The target is a helix-turn-helix protein from Bacillaceae.

Target sequence, whose residues carry no prefix: MRQKEKSNQFAIFLYNARLERGWSLREAGMRTGLEPSYINRLERGKRINPSVSTIQSLAVAFQVEMIDLAELVLQTLEKEKNNH

Starting antibody Fv, with heavy (H:) and light (L:) chains each numbered sequentially: VH: DVQLKQSGSSLVQPSQSLSVTCTVSGFSLTDYNVHWVRQSPGKGLEWLGVISSGGSTVYNAAFISRLSITKDNSKSQVFFKMNSLQARDTAIYYCAREYENEGDLGYLDYWGQGTSVTVSS VL: DIQVTQTPSSLSASLGGKVTITCKTSQDNYDQMAWYQHKPGKGPRLLIHYASKLSPGIPSRFSGSGSGRDYSFSISNLEPEDIATYYCLQLDPPWTFGGGTKLEIK

Computed backbone of the complex, before any changes:
Amino acid sequence: MRQKEKSNQFAIFLYNARLERGWSLREAGMRTGLEPSYINRLERGKRINPSVSTIQSLAVAFQVEMIDLAELVLQTLEKEKNNH
Amino acid sequence: DVQLKQSGSSLVQPSQSLSVTCTVSGFSLTDYNVHWVRQSPGKGLEWLGVISSGGSTVYNAAFISRLSITKDNSKSQVFFKMNSLQARDTAIYYCAREYENEGDLGYLDYWGQGTSVTVSS
Amino acid sequence: DIQVTQTPSSLSASLGGKVTITCKTSQDNYDQMAWYQHKPGKGPRLLIHYASKLSPGIPSRFSGSGSGRDYSFSISNLEPEDIATYYCLQLDPPWTFGGGTKLEIK
Repeated sequence: MRQKEKSNQFAIFLYNARLERGWSLREAGMRTGLEPSYINRLERGKRINPSVSTIQSLAVAFQVEMIDLAELVLQTLEKEKNNH
Repeated sequence: DVQLKQSGSSLVQPSQSLSVTCTVSGFSLTDYNVHWVRQSPGKGLEWLGVISSGGSTVYNAAFISRLSITKDNSKSQVFFKMNSLQARDTAIYYCAREYENEGDLGYLDYWGQGTSVTVSS
Repeated sequence: DIQVTQTPSSLSASLGGKVTITCKTSQDNYDQMAWYQHKPGKGPRLLIHYASKLSPGIPSRFSGSGSGRDYSFSISNLEPEDIATYYCLQLDPPWTFGGGTKLEIK
């Protein structure tokens, strides 16, 4: 039985959250304290295991619950594990 | 099959409003962002705004005072309204779907057929 | 707002030749650049996304490159159907098209 392929839900959430606020990567960097290039890599799924402090910075800036972001990161990590 | 079909007016008097309806099929508006773009003889392509899958809107600052994008997910329709049209607003107006997959950014993969709008003098 | 300068505004080239179009942004836009072909009577056609990725179904004679603030798009082995206007689109909000390049083939 083949499970439905899951998208990188954390990356997709982050991109859409930024888009809906009209933020450039530079503006997102200023609000989160993260480098814009790093945010870009998160949104592209090139970094799938951000630190707890990174997740907290994102949650504060986007005004979402940290646990909800952490669950998206876990879902992404589970997809990566299952693809191996 | 993914399709975006546009309706709306083709001749508008100065200072009047433009309304264009984009009816989509083959995908859900709750899953995809829809953008509006116009092509004019003087400026080529211009991005006008987006309505997200969640219903949030972001507008080009040059149009924000006179532009409204809304949608009805159950009817698979996106509504574009622009007020106070002038001759420079003569253009072809397009709706387009944004592709979202695994962090791939920024391409409009399916486009409507375009709505030609002429603002008479 | 990020400004986009696309050059040249028009060009003419021979069949089988190669052309290069550039877009410069006023700020780093982190490879968030797409390239579109636009012909009269049709919606724009996506050729390149994320600066250098060829879109599905697009021939490999189309290519994109660049990073930071400087981006290039090339068409090699020009064919008659390549007569069109080409636009870059920078995708870091607010989204901004370049001014376009009208390509003619002699």

Every structure and binding outcome here comes from computation, not measurement.

## Variant 1: L:Y30R

L:Y30, in CDR-L1, rests against L25, P36 and S37, and its backbone hydrogen-bonds to N40. Is arginine here a downgrade from the starting design, our parent sequence?

Result: Yes, a large predicted downgrade. The antibody no longer settles into a reliable pose, so its contacts cannot be read. A positive charge may be unwelcome on this partly hydrophobic patch near R26.

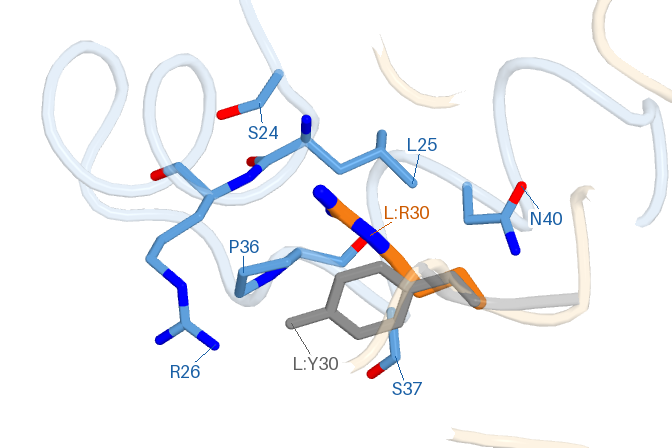
L:Y30R laid onto the parent's pose near L25, R26 and P36, with the old side chain gray, the new one orange and target residues blue. Dashes in these pictures mark polar contacts in a single prediction; the discussion ignores those that don't recur across predictions.

## Variant 2: H:S52N

H:S52, in CDR-H2, sits against E20 and hydrogen-bonds to it. Should you prioritize a binder with asparagine here?

Result: No, predicted binding falls. H:N52 still touches E20, but the hydrogen bond disappears, as does the contact between H:S56 and E20. The longer amide probably cannot place its donor where the hydroxyl sits.

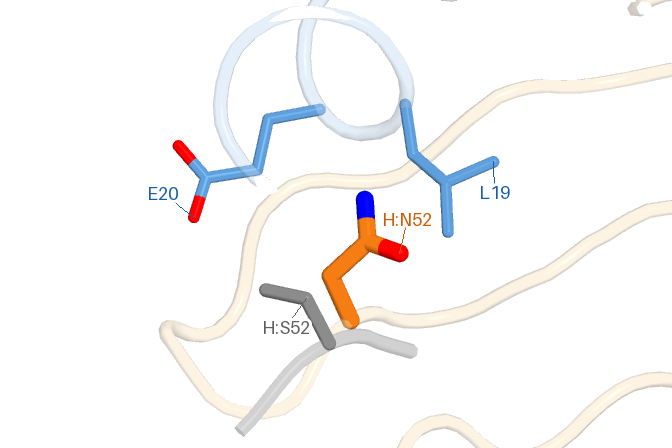
H:S52N beside target residues L19 and E20.

## Variant 3: H:G54L/H:E102L/L:Y30F

H:G54 grazes E20, H:E102 touches S7, and L:Y30 covers L25, P36 and S37. What affinity change is expected from making all three more hydrophobic?

Result: A large predicted decrease. L:F30 keeps the tyrosine's contacts, H:L102 meets N8, and H:L54 finds no lasting partner. The pose shifts, and the hydrogen bonds from H:S52 to E20 and L:Q27 to R26 break. Those losses may explain the drop, though this variant alone cannot assign blame.

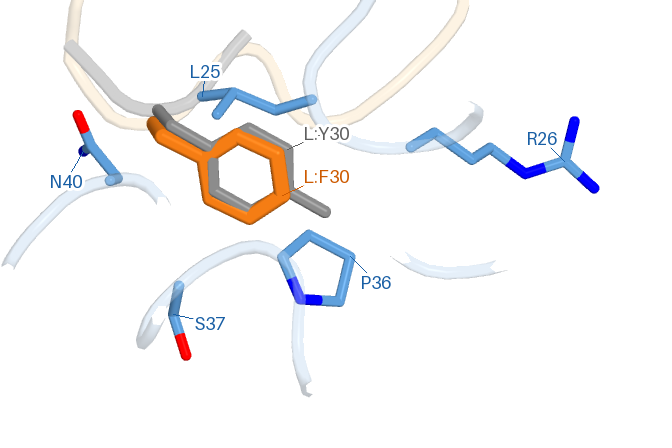
L:Y30F with target residues L25, P36, S37 and N40.

## Variant 4: L:Q27N/L:Y30V/L:Q32N

Three CDR-L1 side chains shrink. L:Q27 hydrogen-bonds to R26 and L:Q32 to R18, while L:Y30 and L:Q32 both lean on L25. Should this count as a downgrade?

Result: Yes, a large one in the prediction. The pose shifts and all those contacts go, along with the hold of H:S52 on E20. L:V30 lies against S37 and N40, and L:N32 bonds to N40. The shorter side chains plausibly lack the reach to keep the loop seated.

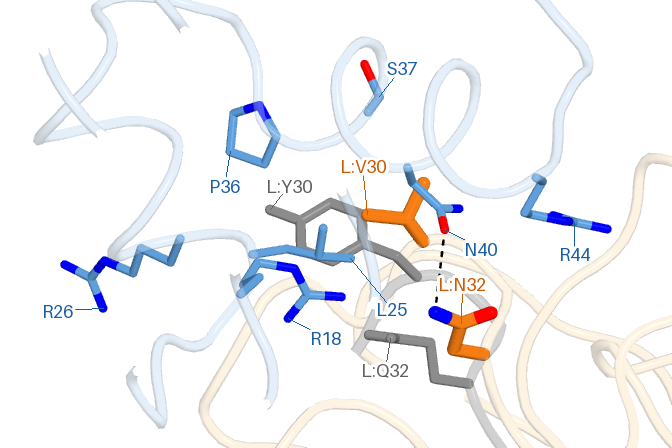
L:Y30V/L:Q32N among target residues R18, L25, S37 and N40.

## Variant 5: H:E102Q

H:E102, in CDR-H3, rests on S7. Glutamine keeps its shape but removes its charge. Does this variant deserve priority?

Result: Not particularly, as predicted binding is about the same, and the parent sequence stays. H:Q102 still touches S7, and H:G103 gains a backbone-to-backbone hydrogen bond with R44. The charge seems to matter little beside this target loop.

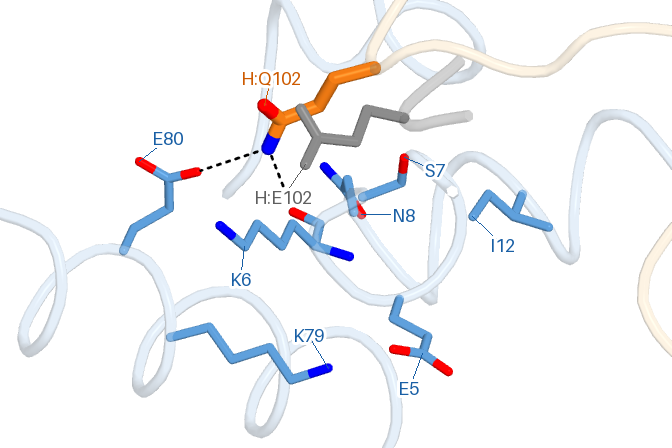
H:E102Q near target residues K6, S7 and N8.

## Variant 6: L:Y50L

L:Y50, in CDR-L2, hydrogen-bonds to N40 and R44 and lies against the latter. How is affinity expected to change with leucine?

Result: No predicted change to speak of, so the substitution is not kept. L:L50 stays against R44 without either hydrogen bond, while H:E102 picks up contacts with N8. Either the lost bonds are worth little or the new contacts offset them.

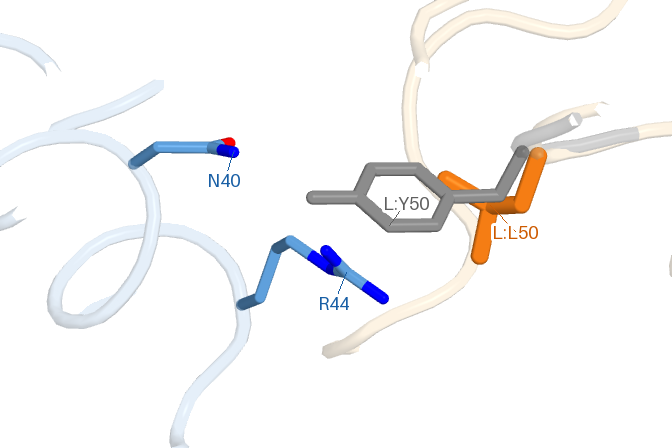
L:Y50L beside target residues N40 and R44.

## Variant 7: L:Y30F

This time the only change is removal of the hydroxyl from L:Y30, whose ring covers L25, P36 and S37. Is that a downgrade from the parent sequence?

Result: No, the prediction is essentially a lateral move, and tyrosine stays. Phenylalanine preserves the packing and the backbone bond to N40. The hydroxyl looks dispensable, so the drop in variant 3 likely comes from the heavy-chain substitutions or the combination.

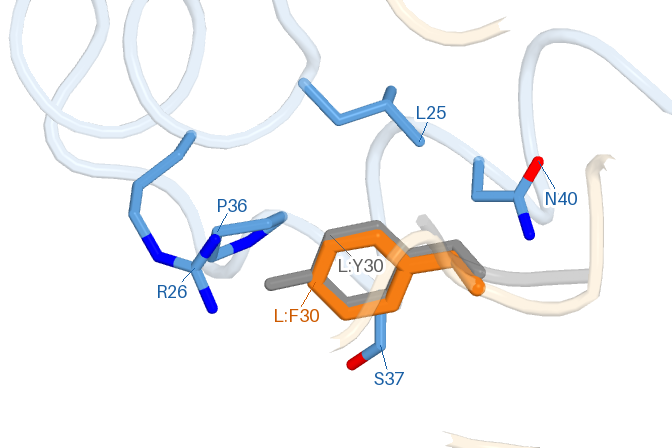
L:Y30F against target residues L25, P36 and S37.

## Variant 8: H:N33L/H:S52K/L:Y50F

All three original residues make hydrogen bonds: H:N33 to N16, H:S52 to E20, and L:Y50 to N40 and R44. Should this combination be high on the list to make?

Result: No, modelled binding weakens. H:K52 forms a salt bridge with E20 and touches L19, but H:L33 only brushes L19, L:F50 keeps just its packing against R44, and H:S56 leaves E20. The new salt bridge apparently cannot cover the combined losses.

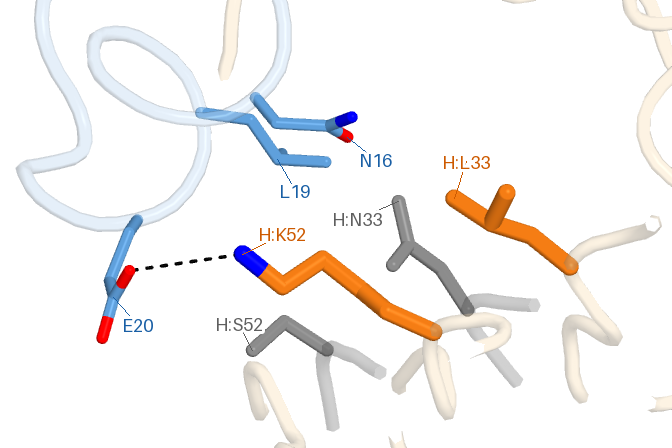
H:S52K/H:N33L with target residues N16, L19 and E20.

## Variant 9: L:P93D

L:P93, in CDR-L3, sits against the target loop at G22 and W23. What is the expected affinity change with aspartate?

Result: Essentially none is predicted, and proline stays. L:D93 keeps both contacts and adds S24, while H:E102 reaches N8. This patch does not appear to need proline's rigid ring.

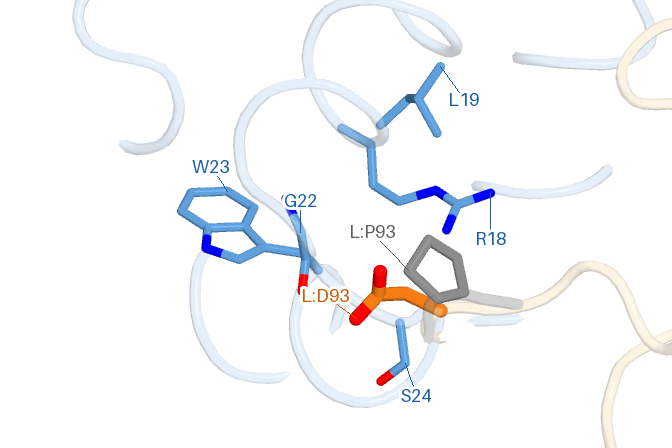
L:P93D beside target residues G22, W23 and S24.

## Variant 10: H:N33L

H:N33, in CDR-H1, hydrogen-bonds to N16. Leucine is similar in size but nonpolar. Is this substitution a downgrade on its own?

Result: Yes, a predicted downgrade. H:L33 and H:V58 both settle against L19, but the bond to N16 is gone and H:S52 lets go of E20. Extra hydrophobic contact seems a poor trade for polar bonds along this helix.

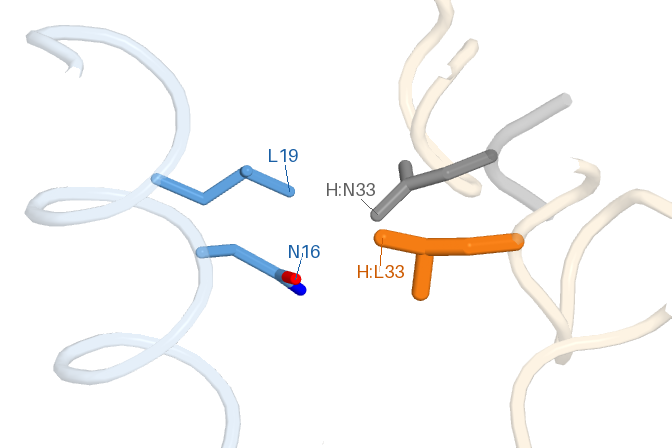
H:N33L near target residues N16 and L19.

## Variant 11: H:L105W

H:L105, in CDR-H3, lies against Y15. Should you prioritize the much larger tryptophan here?

Result: Yes, predicted binding rises, and this becomes the parent sequence. H:W105 keeps Y15 and extends to E43 and R44, while L:K53 no longer sits near the like-charged R44. Broader packing and less repulsion could both help, even though H:S52 loses its packing against E20.

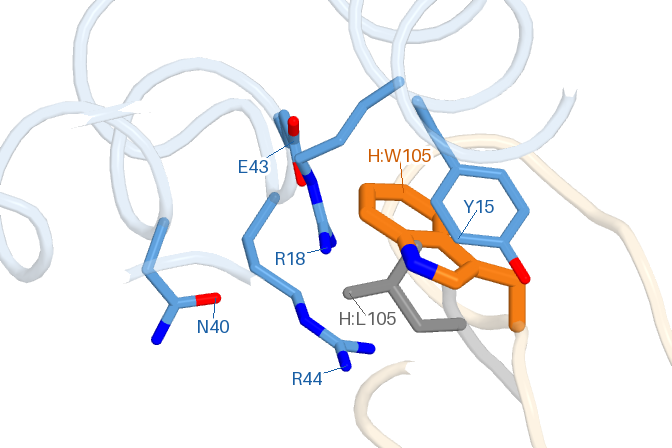
H:L105W with target residues Y15, E43 and R44.

## Variant 12: H:S56D/H:Y99D/L:P93Q

In the new parent sequence, H:S56 touches E20, H:Y99 has no consistent target partner, and L:P93 meets G22 and W23. What should we expect these substitutions to do to affinity?

Result: A decrease is predicted. L:Q93 keeps the proline's contacts and H:D99 stays unengaged, but H:D56 puts a negative charge beside E20. H:W105 also loses R44, and L:W95 loses L19. Repulsion from E20 is a reasonable suspect, though it is not tested alone.

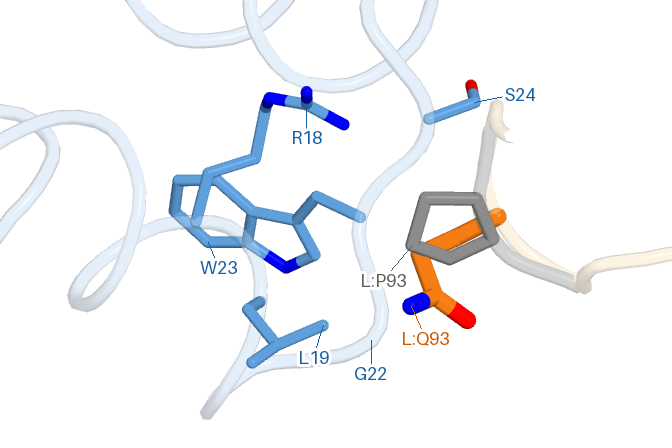
L:P93Q beside target residues G22, W23 and S24.

## Variant 13: H:V58S/H:G103L/H:D104S

H:V58 rests on G22, the backbone of H:G103 hydrogen-bonds to R44, and H:D104 skims that same arginine. Is replacing all three a step down?

Result: Yes, the model makes it a downgrade. Neither serine holds a target contact, H:L103 merely grazes R44, and H:W105 loses R44 as well. Glycine may permit a loop shape that leucine disfavors, but the lost valine packing could matter too.

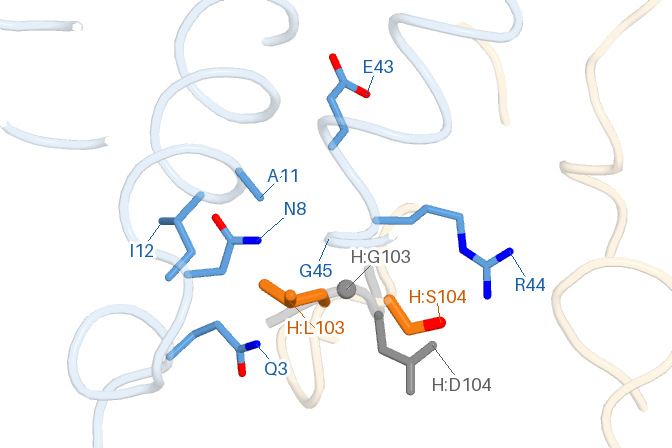
H:G103L/H:D104S near target residues E43, R44 and G45.

## Variant 14: L:Y30L

L:Y30 offers an aromatic ring to L25, P36 and S37, whereas leucine offers a branched aliphatic chain. Is the swap worth prioritizing?

Result: There is no particular reason to, since computed binding is about level, and the parent sequence stays. L:L30 keeps those contacts and the backbone bond to N40, and also lies against N40. A sufficiently large hydrophobic group seems to serve, aromatic or not.

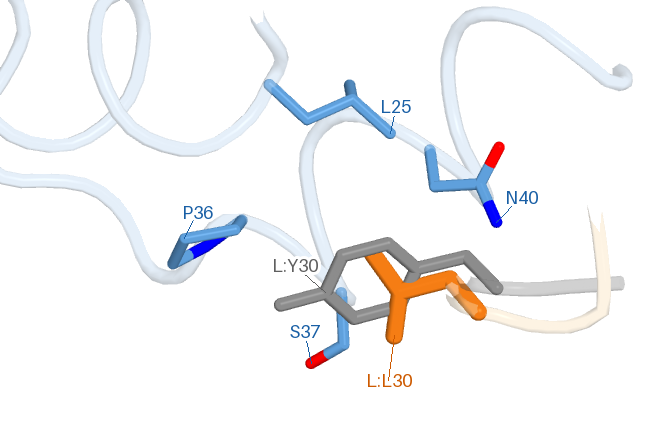
L:Y30L with target residues L25, P36, S37 and N40.

## Variant 15: H:G54R/H:E100Q/H:W105L

In the parent sequence, H:G54 makes no lasting contact, H:E100 only brushes I12, and H:W105 spans Y15, E43 and R44. What is the expected affinity change when the first two are replaced and the third returns to leucine?

Result: A predicted increase, making this the new parent sequence. H:R54 forms a salt bridge with E20, and H:Q100 hydrogen-bonds to N16. H:N33 regains N16, and H:S52 and H:V58 close against E20, while H:L105 touches only Y15. A better hold on N16 and E20 probably outweighs the lost tryptophan contacts, although no single substitution can take the credit.

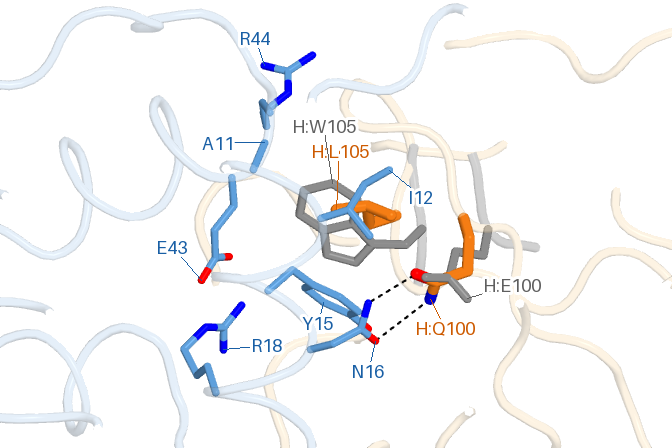
H:W105L/H:E100Q among target residues I12, Y15, N16 and R44.

## Variant 16: H:S53G/H:E98L/L:S55A

H:E98, in CDR-H3, lies against Y15 and hydrogen-bonds to it. Neither serine engages the target consistently. Should this variant be considered a downgrade?

Result: Yes, predicted binding is weaker. H:L98 leaves Y15 and only skims L19, while H:G53 and L:A55 remain unengaged. The hydrogen bonds from H:N33 to N16 and H:S52 to E20 also vanish. Losing the glutamate is the likeliest cause, though the other substitutions could act indirectly.

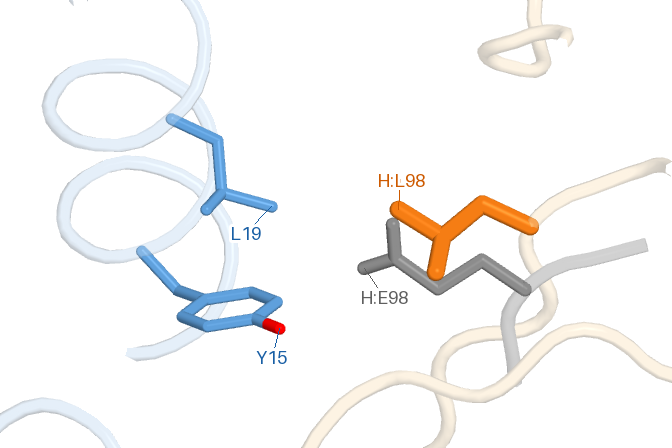
H:E98L near target residues Y15 and L19.

## Variant 17: H:E98L

Here both serines stay, and only H:E98, the hydrogen-bond partner of Y15, changes. Should you prioritize this simpler variant?

Result: No, predicted binding falls again. H:L98 hardly reaches L19, and although H:Q100 moves against Y15, H:N33 loses N16 while H:S56 and H:V58 lose E20. This substitution alone is enough to cause a drop, perhaps because the bond to Y15 helps align the heavy chain along the helix.

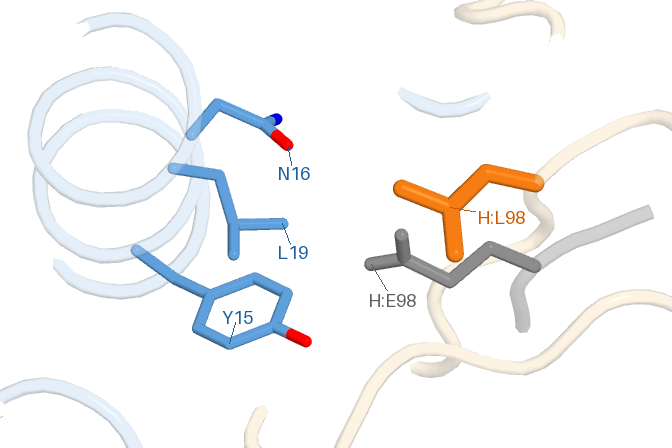
H:E98L with target residues Y15, N16 and L19.

## Variant 18: L:W95F

L:W95, in CDR-L3, rests against L19. What affinity change is expected from the smaller ring of phenylalanine?

Result: None of note is predicted, so tryptophan stays. L:F95 keeps the contact with L19, and L:Q32 gains a hydrogen bond to R18. A single ring appears sufficient to cover this leucine.

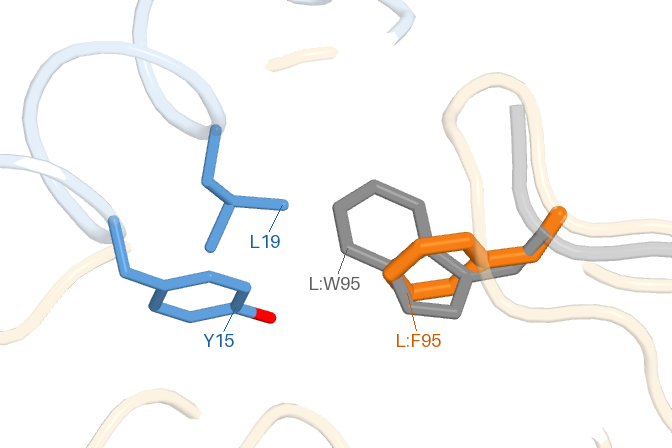
L:W95F beside target residues Y15 and L19.

## What this target wants from a binder

The best design overall is variant 15, which is predicted to bind better than the start. Because H:L105W is reversed along the way, its net change is H:G54R/H:E100Q.

Its sequence is: VH: DVQLKQSGSSLVQPSQSLSVTCTVSGFSLTDYNVHWVRQSPGKGLEWLGVISSRGSTVYNAAFISRLSITKDNSKSQVFFKMNSLQARDTAIYYCAREYQNEGDLGYLDYWGQGTSVTVSS VL: DIQVTQTPSSLSASLGGKVTITCKTSQDNYDQMAWYQHKPGKGPRLLIHYASKLSPGIPSRFSGSGSGRDYSFSISNLEPEDIATYYCLQLDPPWTFGGGTKLEIK

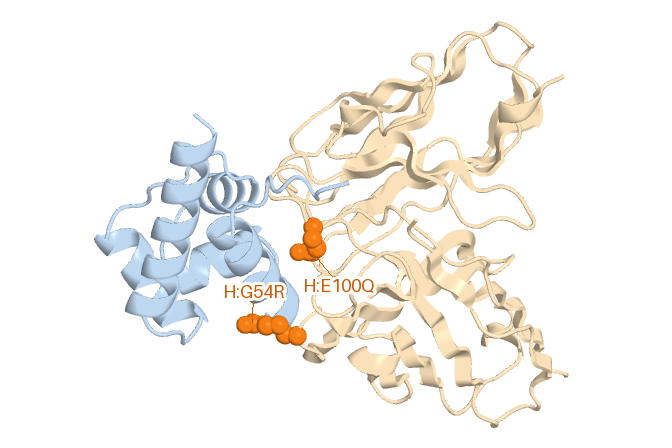
The whole final complex, with the target pale blue, the binder pale orange and the side chains that differ from the start as orange spheres.

The predictions favor polar partners along the target helix bearing Y15, N16 and E20. That means glutamate at H:98 for Y15, asparagine at H:33 for N16, and a small serine at H:52 for E20. Arginine at H:54 and glutamine at H:100 are favored together, with their separate contributions unknown. H:105 suits a hydrophobic side chain against Y15. Tryptophan beats leucine there in the starting background, but is untested alongside H:R54 and H:Q100.

On the light chain, the predictions favor a sizable, uncharged side chain at L:30 to cover L25, P36 and S37, with tyrosine, phenylalanine and leucine about equal. L:D92 forms a salt bridge with R18 in both the starting and final models, though no variant probes it. There is room to vary elsewhere, since L:Y50L, L:P93D, L:W95F and H:E102Q each leave predicted binding about the same.

The models argue against arginine at L:30, leucine at H:33 or H:98, and asparagine at H:52. With less certainty, because the evidence comes from combined substitutions, they also discourage shortening several CDR-L1 side chains at once, pairing leucines at H:54 and H:102, placing an acid beside E20, and adding bulk at H:G103.